The target is a rubrerythrin diiron-binding domain-containing protein from Calditrichota.

Target sequence: MEKITIPDNMETILQTAIKLEEDGYKYYTESAQKIKNSLGKRMLERLAGDEKNHIKRFTEIYNAITNNTVDRMVIDKVAPTTFDEIFNRLKEQLDGAVEDMQVTGVDDEEIIEMALDLEKHTQFFYTEAAKKTSNKKIAEFLDMLAKEELGHYNVLRKSLEFLEDPSLFFGMGASH

Starting binder sequence: MEEMTREEFLEAIRELFERLRKRGNIEAQFLLYLTLMDALADIGNEELVEEVERIFQEYAEKFQ

The two are predicted to dock like this:
């Protein structure tokens, strides 16, 4: 198990977070172009979008710290995502995808396995950084992202399991 | 303007799973499931995640 060193100061924590998110964004966008399976491709593209949003949010927090304006910053007052927005996203993701999903490339599983490692390390960093962060708003944000990265890990894990053996999901518990 | 309620959302999701099940394409059903899990992780509502998981299992257990 590789050891991750958590910085002691907030500015360095945020710089490290931005770097992790940038590396993730790069990996997901490049991997989405390489992966053959269209389910995997759509998943990697979605995760790349999440990483891009995280980069934006961390950059805003970093600038607020360096400008000594963090007390005025609104981190967690974004309106919650509506069910209508989720449903529209579902329709977009399903559009046209069905016919191409049955192809799995030789390297597809390795691509997802590396994504799992990335999510695991990032989730660990956010969890530990939140413990070292004295600013409550930033600690809560880091905890929230740790939960989101755990969600990414779980989705990638299920994707890998599906690629290896779809019967783990369909017919699971099915009579033989 | 009325927003979709939790119950309306879950019913719409069930309808999508049923339509995909009838097509027999397990990849599309799995894509719907994964997209839901990813979207719901953004909200952080564990109860809703568990409900959607149950819905997926219900339709996955129906023989394709």
């Amino acid at each position: 198990m590789e050891k991750i060193t958590i910085p002691d100061n907030m500015e360095t924590i945020l710089q490290t977070a931005i770097k992790l998110e940038e590396d993730g964004y790069k990996y997901y966008t490049e991997s989405a172009q390489k992966i053959k399976n269209s389910l995997g491709k759509r998943m990697l593209e979605r995760l790349a979008g999440d990483e891009k949003n995280h980069i934006k949010r961390f950059t805003e927090i970093y600038n607020a710290i360096t400008n000594n304006t963090v007390d005025r910053m609104v981190i967690d007052k974004v309106a919650p995502t509506t069910f209508d927005e989720i449903f529209n996203r579902l329709k977009e993701q399903l559009d046209g995808a069905v016919e191409d999903m049955q192809v799995t490339g030789v390297d597809d599983e390795e691509i997802i396995e590396m994504a799992l490692d990335l999510e695991k390390h990032t989730q660990f960093f956010y969890t530990e950084a939140a413990k070292k962060t004295s600013n409550k708003k930033i600690a809560e944000f880091l905890d929230m992202l740790a939960k989101e990265e755990l969600g990414h890990y779980n989705v990638l894990r299920k994707s890998l399991e599906f690629l290896e053996d779809p019967s783990l999901f369909f017919g699971m518990g099915a009579s033989h | 303007m009325e927003e979709m309620t939790r119950e309306e959302f879950l019913e719409a999701i069930r309808e999508l799973f049923e339509r995909l099940r009838k097509r027999g394409n397990i990849e599309a059903q799995f894509l719907l499931y994964l997209t839901l899990m990813d979207a719901l992780a953004d909200i952080g509502n564990e109860e809703l995640v568990e409900e959607v998981e149950r819905i997926f299992q219900e339709y996955a257990e129906k023989f394709q």

Nothing here is measured in a laboratory: every structure and outcome is a computed prediction.

## Mutant 1: F30Y

Binder F30, in helix 2, sits among target L39, K158, F162, F169 and F170. With F30Y, predicted binding is weaker than for the starting design, which remains the parent. The mutant has no reliable modelled placement. The added hydroxyl may be hard to accommodate in this largely nonpolar pocket.

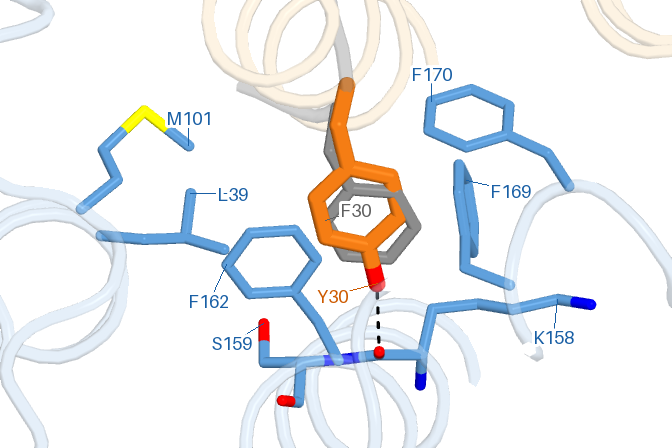
F30Y beside target L39, K158, F162, F169 and F170, with the old side chain gray, the new one orange and target residues blue. Dashes in these pictures mark polar contacts in a single prediction; the text goes by what most predictions agree on, which may be fewer bonds.

## Mutant 2: D38E+E53D

Binder D38, in helix 2, forms salt bridges with target R46 and R89, while E53, in helix 3, pairs with target K158. D38E+E53D is a poorer predicted binder and is discarded. Its position on the target is uncertain. Both charges are preserved, so altered reach may be the problem at either site.

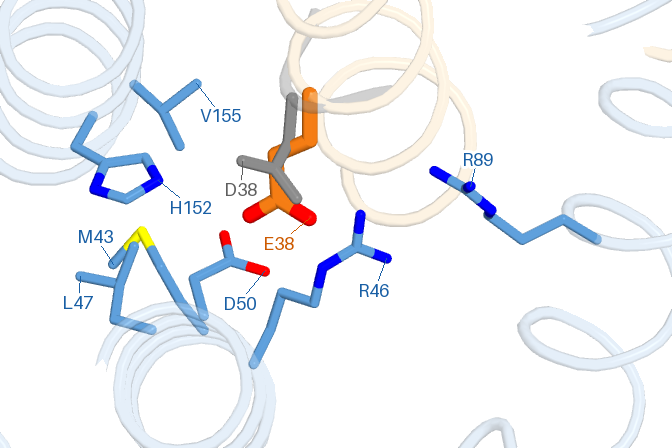
D38E near target R46, D50 and R89.

## Mutant 3: L31Y

In helix 2, binder L31 touches target R42, L94 and M101. L31Y leaves predicted affinity about level, and the parent stays. The tyrosine lies against target L39 and G40 instead, while binder F30 loses target L39. The ring seems to trade one set of contacts for another.

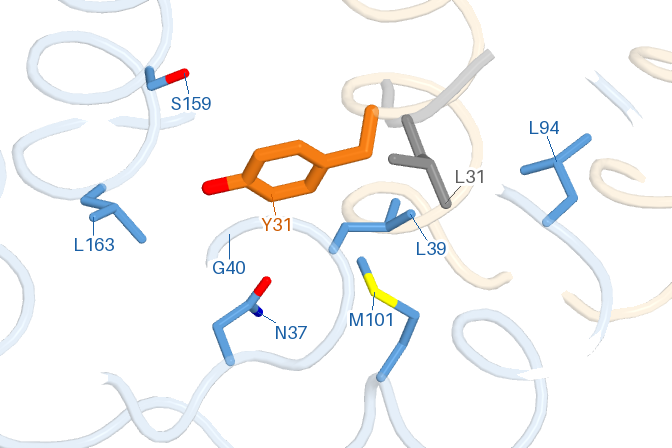
L31Y with target L39, G40, L94 and M101.

## Mutant 4: L20M

Binder L20, in helix 1, only grazes target L94. The modelled interaction is essentially unchanged by L20M, which is not kept. Methionine makes the same marginal contact, as might be expected of a similarly sized nonpolar residue.

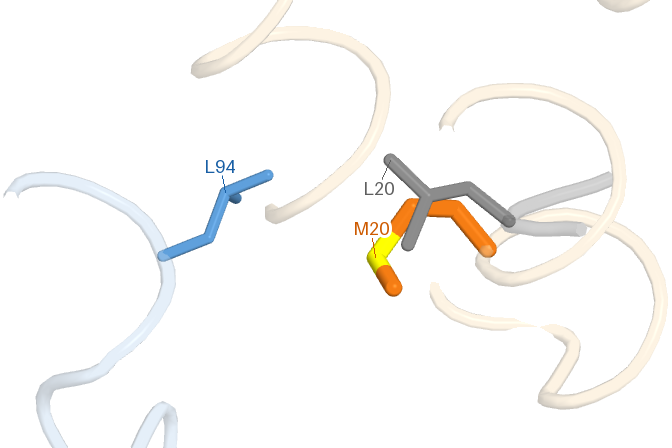
L20M near target L94.

## Mutant 5: Y33N+L36F

Along helix 2, binder Y33 hydrogen-bonds to target K158, and L36 rests on target L90. Y33N+L36F is less likely to bind, by the model, so the parent stands. No dependable arrangement emerges. Asparagine may fall short of the lysine, or phenylalanine may crowd the leucine, but the effects cannot be separated.

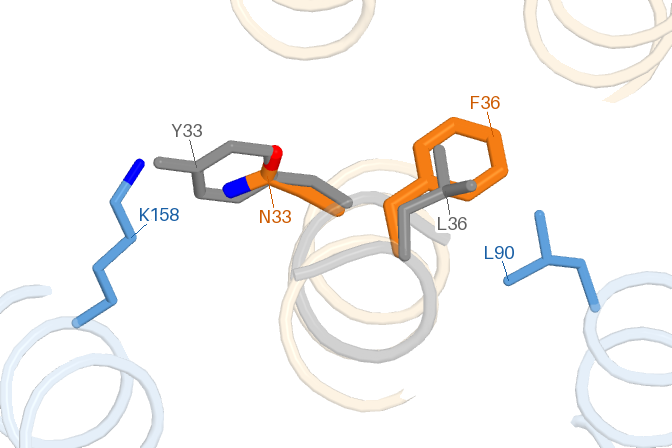
Y33N+L36F with target K158 and L90.

## Mutant 6: F9T+A28V

Binder F9, in helix 1, contacts target F83 and I86, and A28, early in helix 2, meets target V98. Predicted affinity falls with F9T+A28V, and both substitutions are dropped. The complex is too uncertain to read. Threonine offers less nonpolar surface, valine needs more room, and both are β-branched residues that suit helices less well.

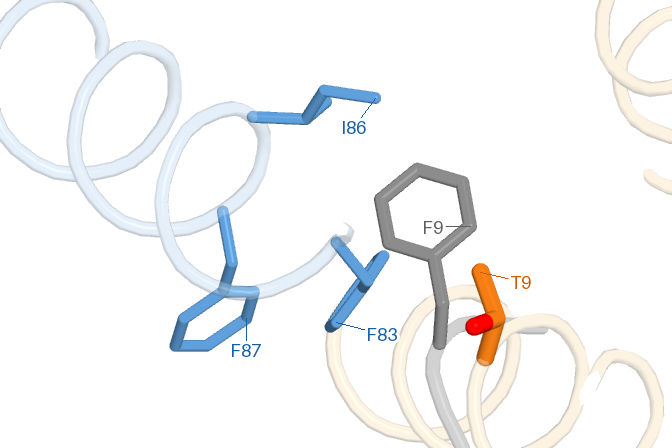
F9T beside target F83, I86 and F87.

## Mutant 7: L32F+F56Q

Binder L32, in helix 2, lies against target L90 and L94, while F56, in helix 3, meets target F169 and F170. For L32F+F56Q the modelled interaction gets weaker, and the parent is retained. The binder has no well-defined placement. Lost aromatic packing at position 56 is a plausible cause, as is extra bulk at 32.

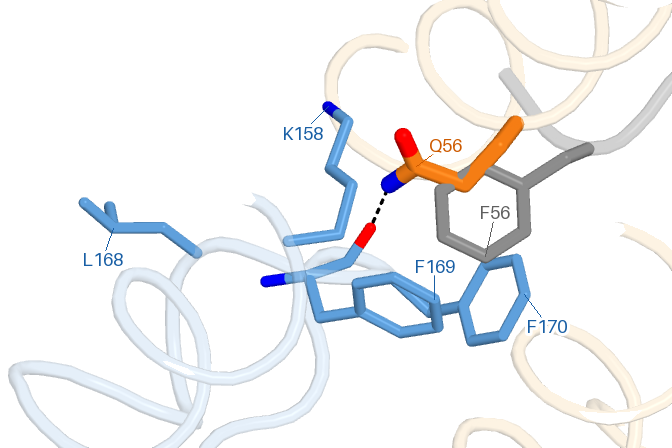
F56Q near target F169 and F170.

## Mutant 8: E27S+T35E

In helix 2, binder E27 touches target M101 and F162, and T35 touches target L90 and Q93. E27S+T35E is a better predicted binder and becomes the parent.

S27 keeps its neighbors and adds a hydrogen bond to the backbone of target M101. E35 forms a salt bridge with target R46 while staying against Q93. Elsewhere, binder F9 gains target F87 and binder D38 gains target V155, although binder Y33 loses its hydrogen bond to K158. Removing a charge from nonpolar surroundings and placing one beside an arginine could each help.

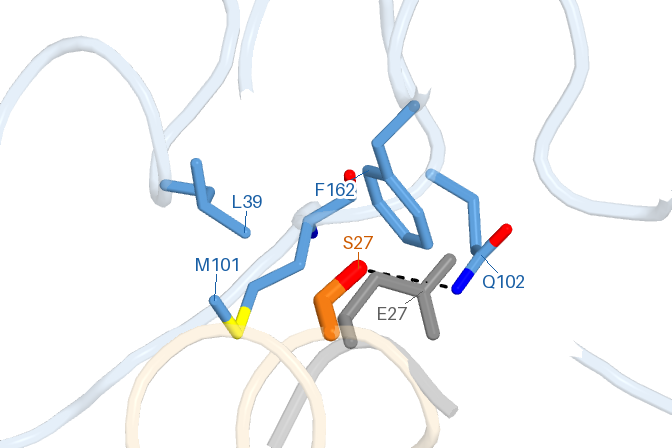
E27S with target L39, M101, Q102 and F162.

## Mutant 9: F30L

Binder F30 still occupies the pocket of target L39, K158, F162, F169 and F170. With F30L, predicted binding is much weaker, and phenylalanine stays. The model cannot settle on a trustworthy complex. Leucine is nonpolar but smaller and not flat. Together with F30Y, this suggests that the pocket wants an aromatic ring without a polar tip.

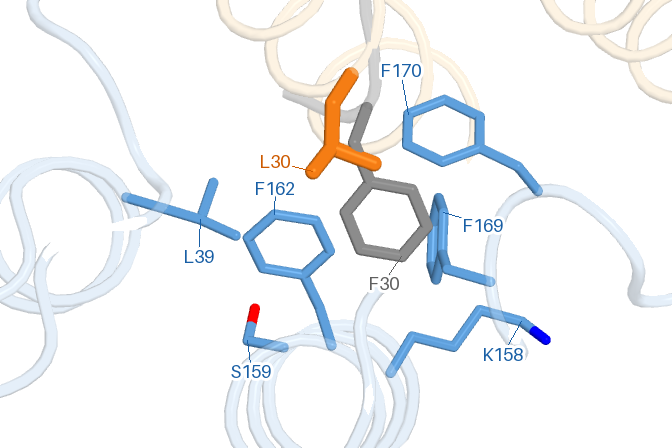
F30L among target L39, K158, F162, F169 and F170.

## Mutant 10: R6K+L40K

Binder R6, in helix 1, leans on target F83, and L40, in helix 2, just brushes target I86. Predicted affinity falls sharply for R6K+L40K, which is set aside. Its binding geometry is unresolved. Lysine lacks arginine's flat guanidinium group for stacking on a ring, and a charge at position 40 might disturb nonpolar packing, possibly within the binder itself.

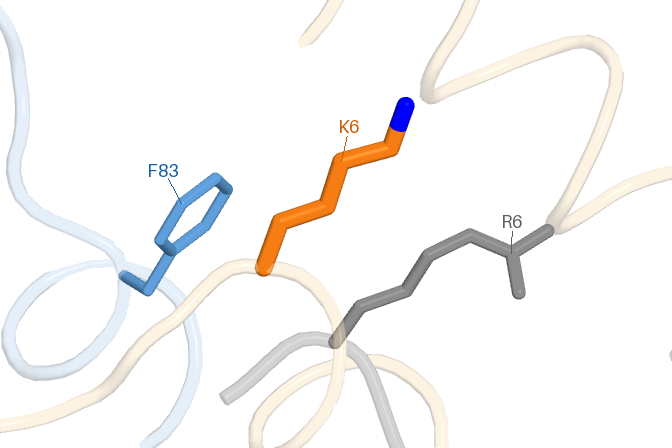
R6K next to target F83.

## Mutant 11: D42F

Binder D42, late in helix 2, touches target A79 in the parent. In the starting design it paired with target R89 but also lay near the like charge of target E148. D42F is far more likely to bind, by the model, and is carried forward.

The ring keeps A79 and reaches target M144, K147 and E148, while its backbone hydrogen-bonds to K147. Nearby, binder I43 shifts from target I86 to T81. This substitution acts alone, so the gain belongs to it. Phenylalanine probably covers the methionine and the hydrocarbon stems of the charged residues, while removing an acid from the vicinity of E148.

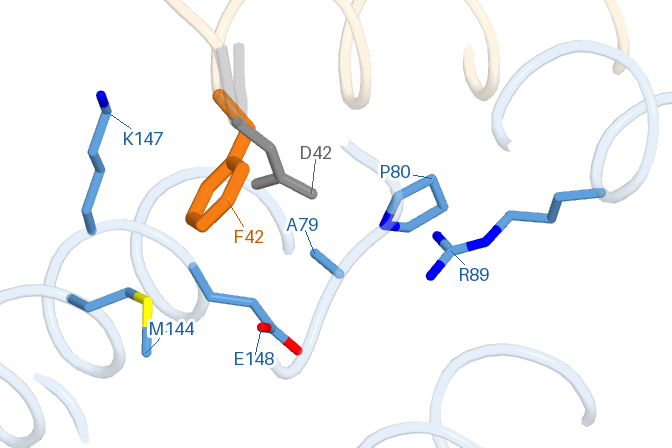
D42F with target A79, M144, K147 and E148.

## Mutant 12: E3P+M37E

Binder E3, in the N-terminal loop, has only a glancing contact with target D84, and M37, in helix 2, has no consistent target partner. With E3P+M37E the modelled interaction gets stronger, making this the new parent.

E37 forms a salt bridge with target K158, while P3 still only skims D84. The new charge pair is the most visible explanation, but proline could also help by stiffening the loop or removing an acid near D84. Neither substitution is tested alone.

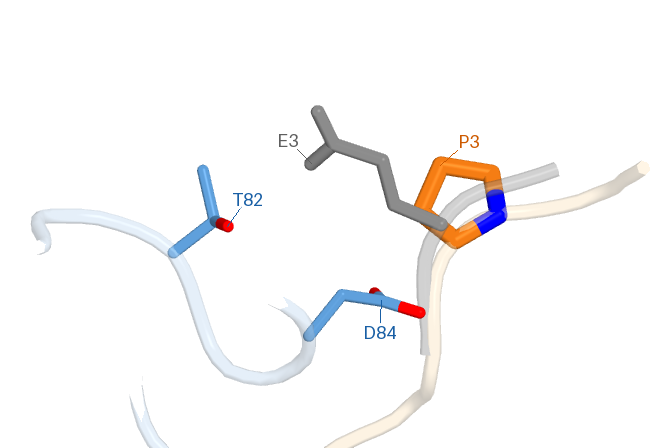
E3P near target T82 and D84.

## Mutant 13: I26K+L48A

At the start of helix 2, binder I26 contacts target Q102, F162, F170 and M172. Binder L48, in helix 3, touches target F83. I26K+L48A is a much poorer predicted binder and is not adopted.

K26 retains only F170, and A48 has no regular contact with the target. Binder L40 picks up F83, but binder M4 and A28 lose their packing against target D84 and V98. A charge beside the target's aromatic rings, a gap left by alanine, or both may be responsible.

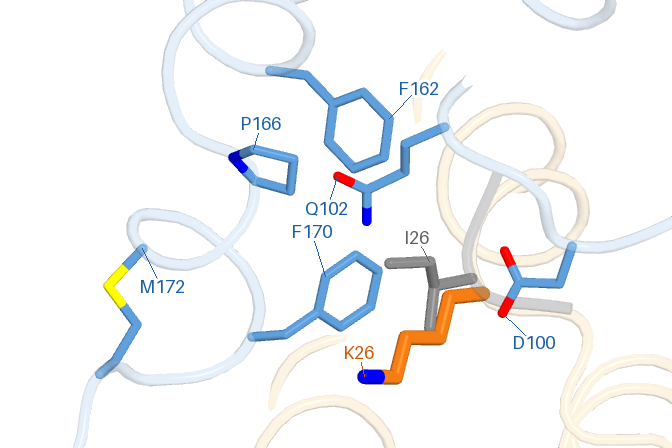
I26K near target Q102, F162, F170 and M172.

## Mutant 14: E2H+N45E

Both positions lie in binder loops: E2 makes no lasting target contact, and N45 lightly touches target F83. Predicted binding holds roughly steady with E2H+N45E, so the parent continues. H2 brushes target D84 and E45 settles against F83. Neither forms a salt bridge or hydrogen bond with the target, which may be why these peripheral changes matter little.

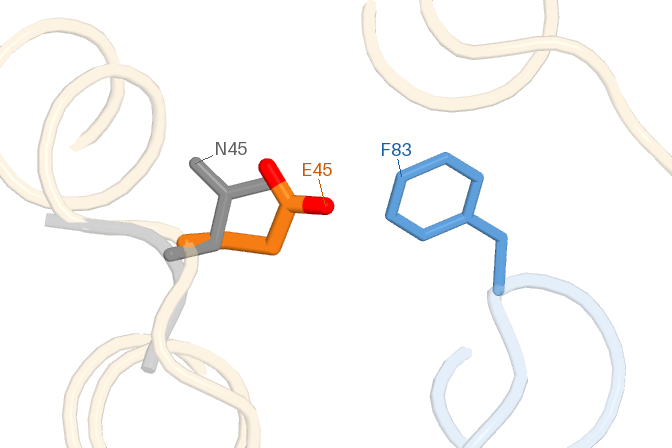
N45E beside target F83.

## Mutant 15: L20K+I43V

In the parent, binder L20 in helix 1 rests on target L94, and I43 in helix 2 on target T81. Predicted affinity falls with L20K+I43V, and the pair is left behind. Both new residues keep the same partners, so the contacts do not explain the decline. Lysine may suit L94 less well than leucine or methionine, or valine may fill its space less completely.

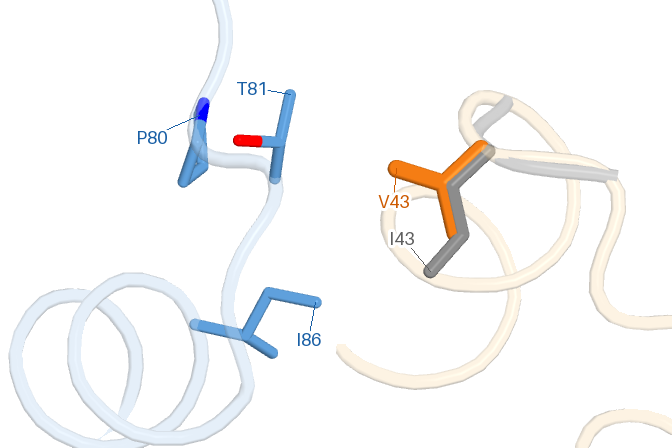
I43V with target P80, T81 and I86.

## Mutant 16: I26T

Binder I26 again starts against target Q102, F162, F170 and M172. I26T is about as likely to bind as the parent, by the model, and isoleucine is retained.

Threonine keeps only F170 of these, but hydrogen-bonds to target D100 through both side chain and backbone. Polar bonds seem to compensate for lost packing. K26 gave up the same contacts without gaining such bonds, although L48A clouds that comparison.

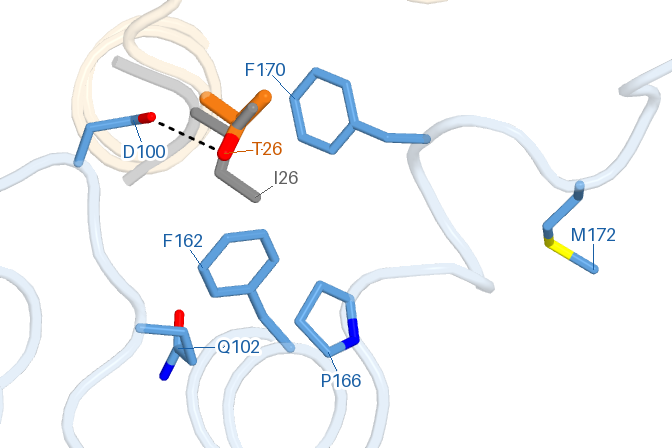
I26T with target D100, Q102, F162, F170 and M172.

## Mutant 17: F9L+Y33F

Binder F9 now spans target F83, I86 and F87, whereas Y33, in helix 2, scarcely reaches target K158. For F9L+Y33F, predicted binding is weaker, and the parent is unchanged.

L9 loses I86, and F33 has no persistent target contact. Binder R6 and I13 also lose target F83 and F87, respectively. Thinner packing along helix 1 is a likely cause, consistent with the F9T mutant, but both mutants carry a second substitution.

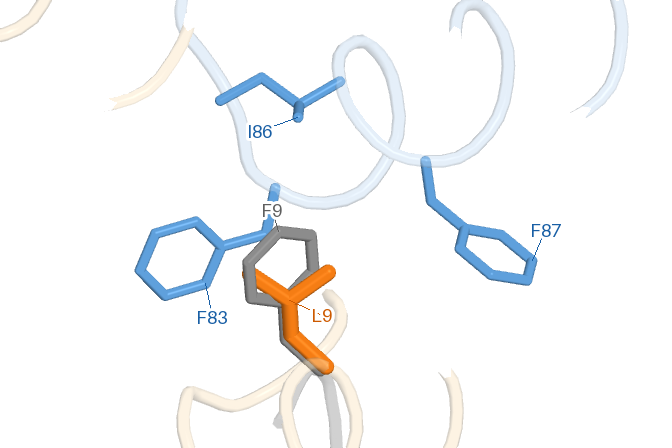
F9L against target F83, I86 and F87.

## What the target wants

The best design carries E3P+E27S+T35E+M37E+D42F. It is a far better predicted binder than the starting design, and its interface is modelled with confidence.

Final binder sequence: MEPMTREEFLEAIRELFERLRKRGNISAQFLLYLELEDALAFIGNEELVEEVERIFQEYAEKFQ

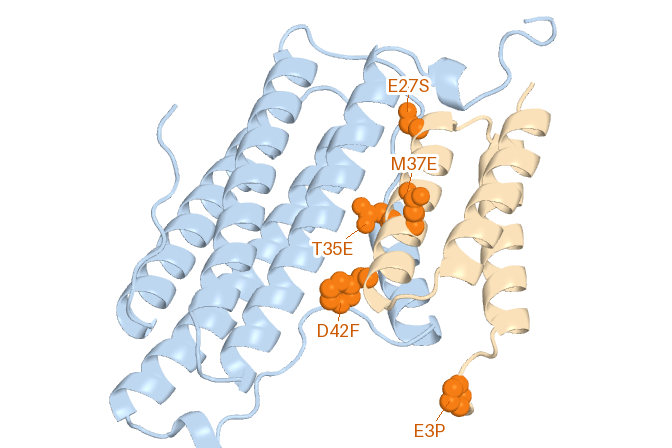
The final complex, with the target pale blue, the binder pale orange and side chains that differ from the start shown as orange spheres.

The predictions favor an interface centered on binder helix 2, with phenylalanine at two positions supported by single substitutions. Binder F30 fills the pocket around target L39, F162, F169 and F170, and binder F42 covers target A79, M144, K147 and E148. Between them, acids at binder positions 35 and 38 meet the target's arginines R46 and R89, and a glutamate at 37 pairs with target K158. A small serine at 27 bonds to the backbone of target M101. The evidence for these polar positions comes from double mutants.

On the flanks, the predictions favor keeping large side chains: binder R6, F9 and L48 against the target's F83, I86 and F87 patch, and binder F56 against target F169 and F170. There is latitude for methionine at 20, threonine at 26, tyrosine at 31 and changes at loop positions 2 and 45.

The clearest things to avoid are tyrosine or leucine at 30 and a return to aspartate at 42. Less certainly, the predictions disfavor lysine at 20, 26 or 40, smaller residues at 9, 48 or 56, and extra bulk at 28, 32 or 36.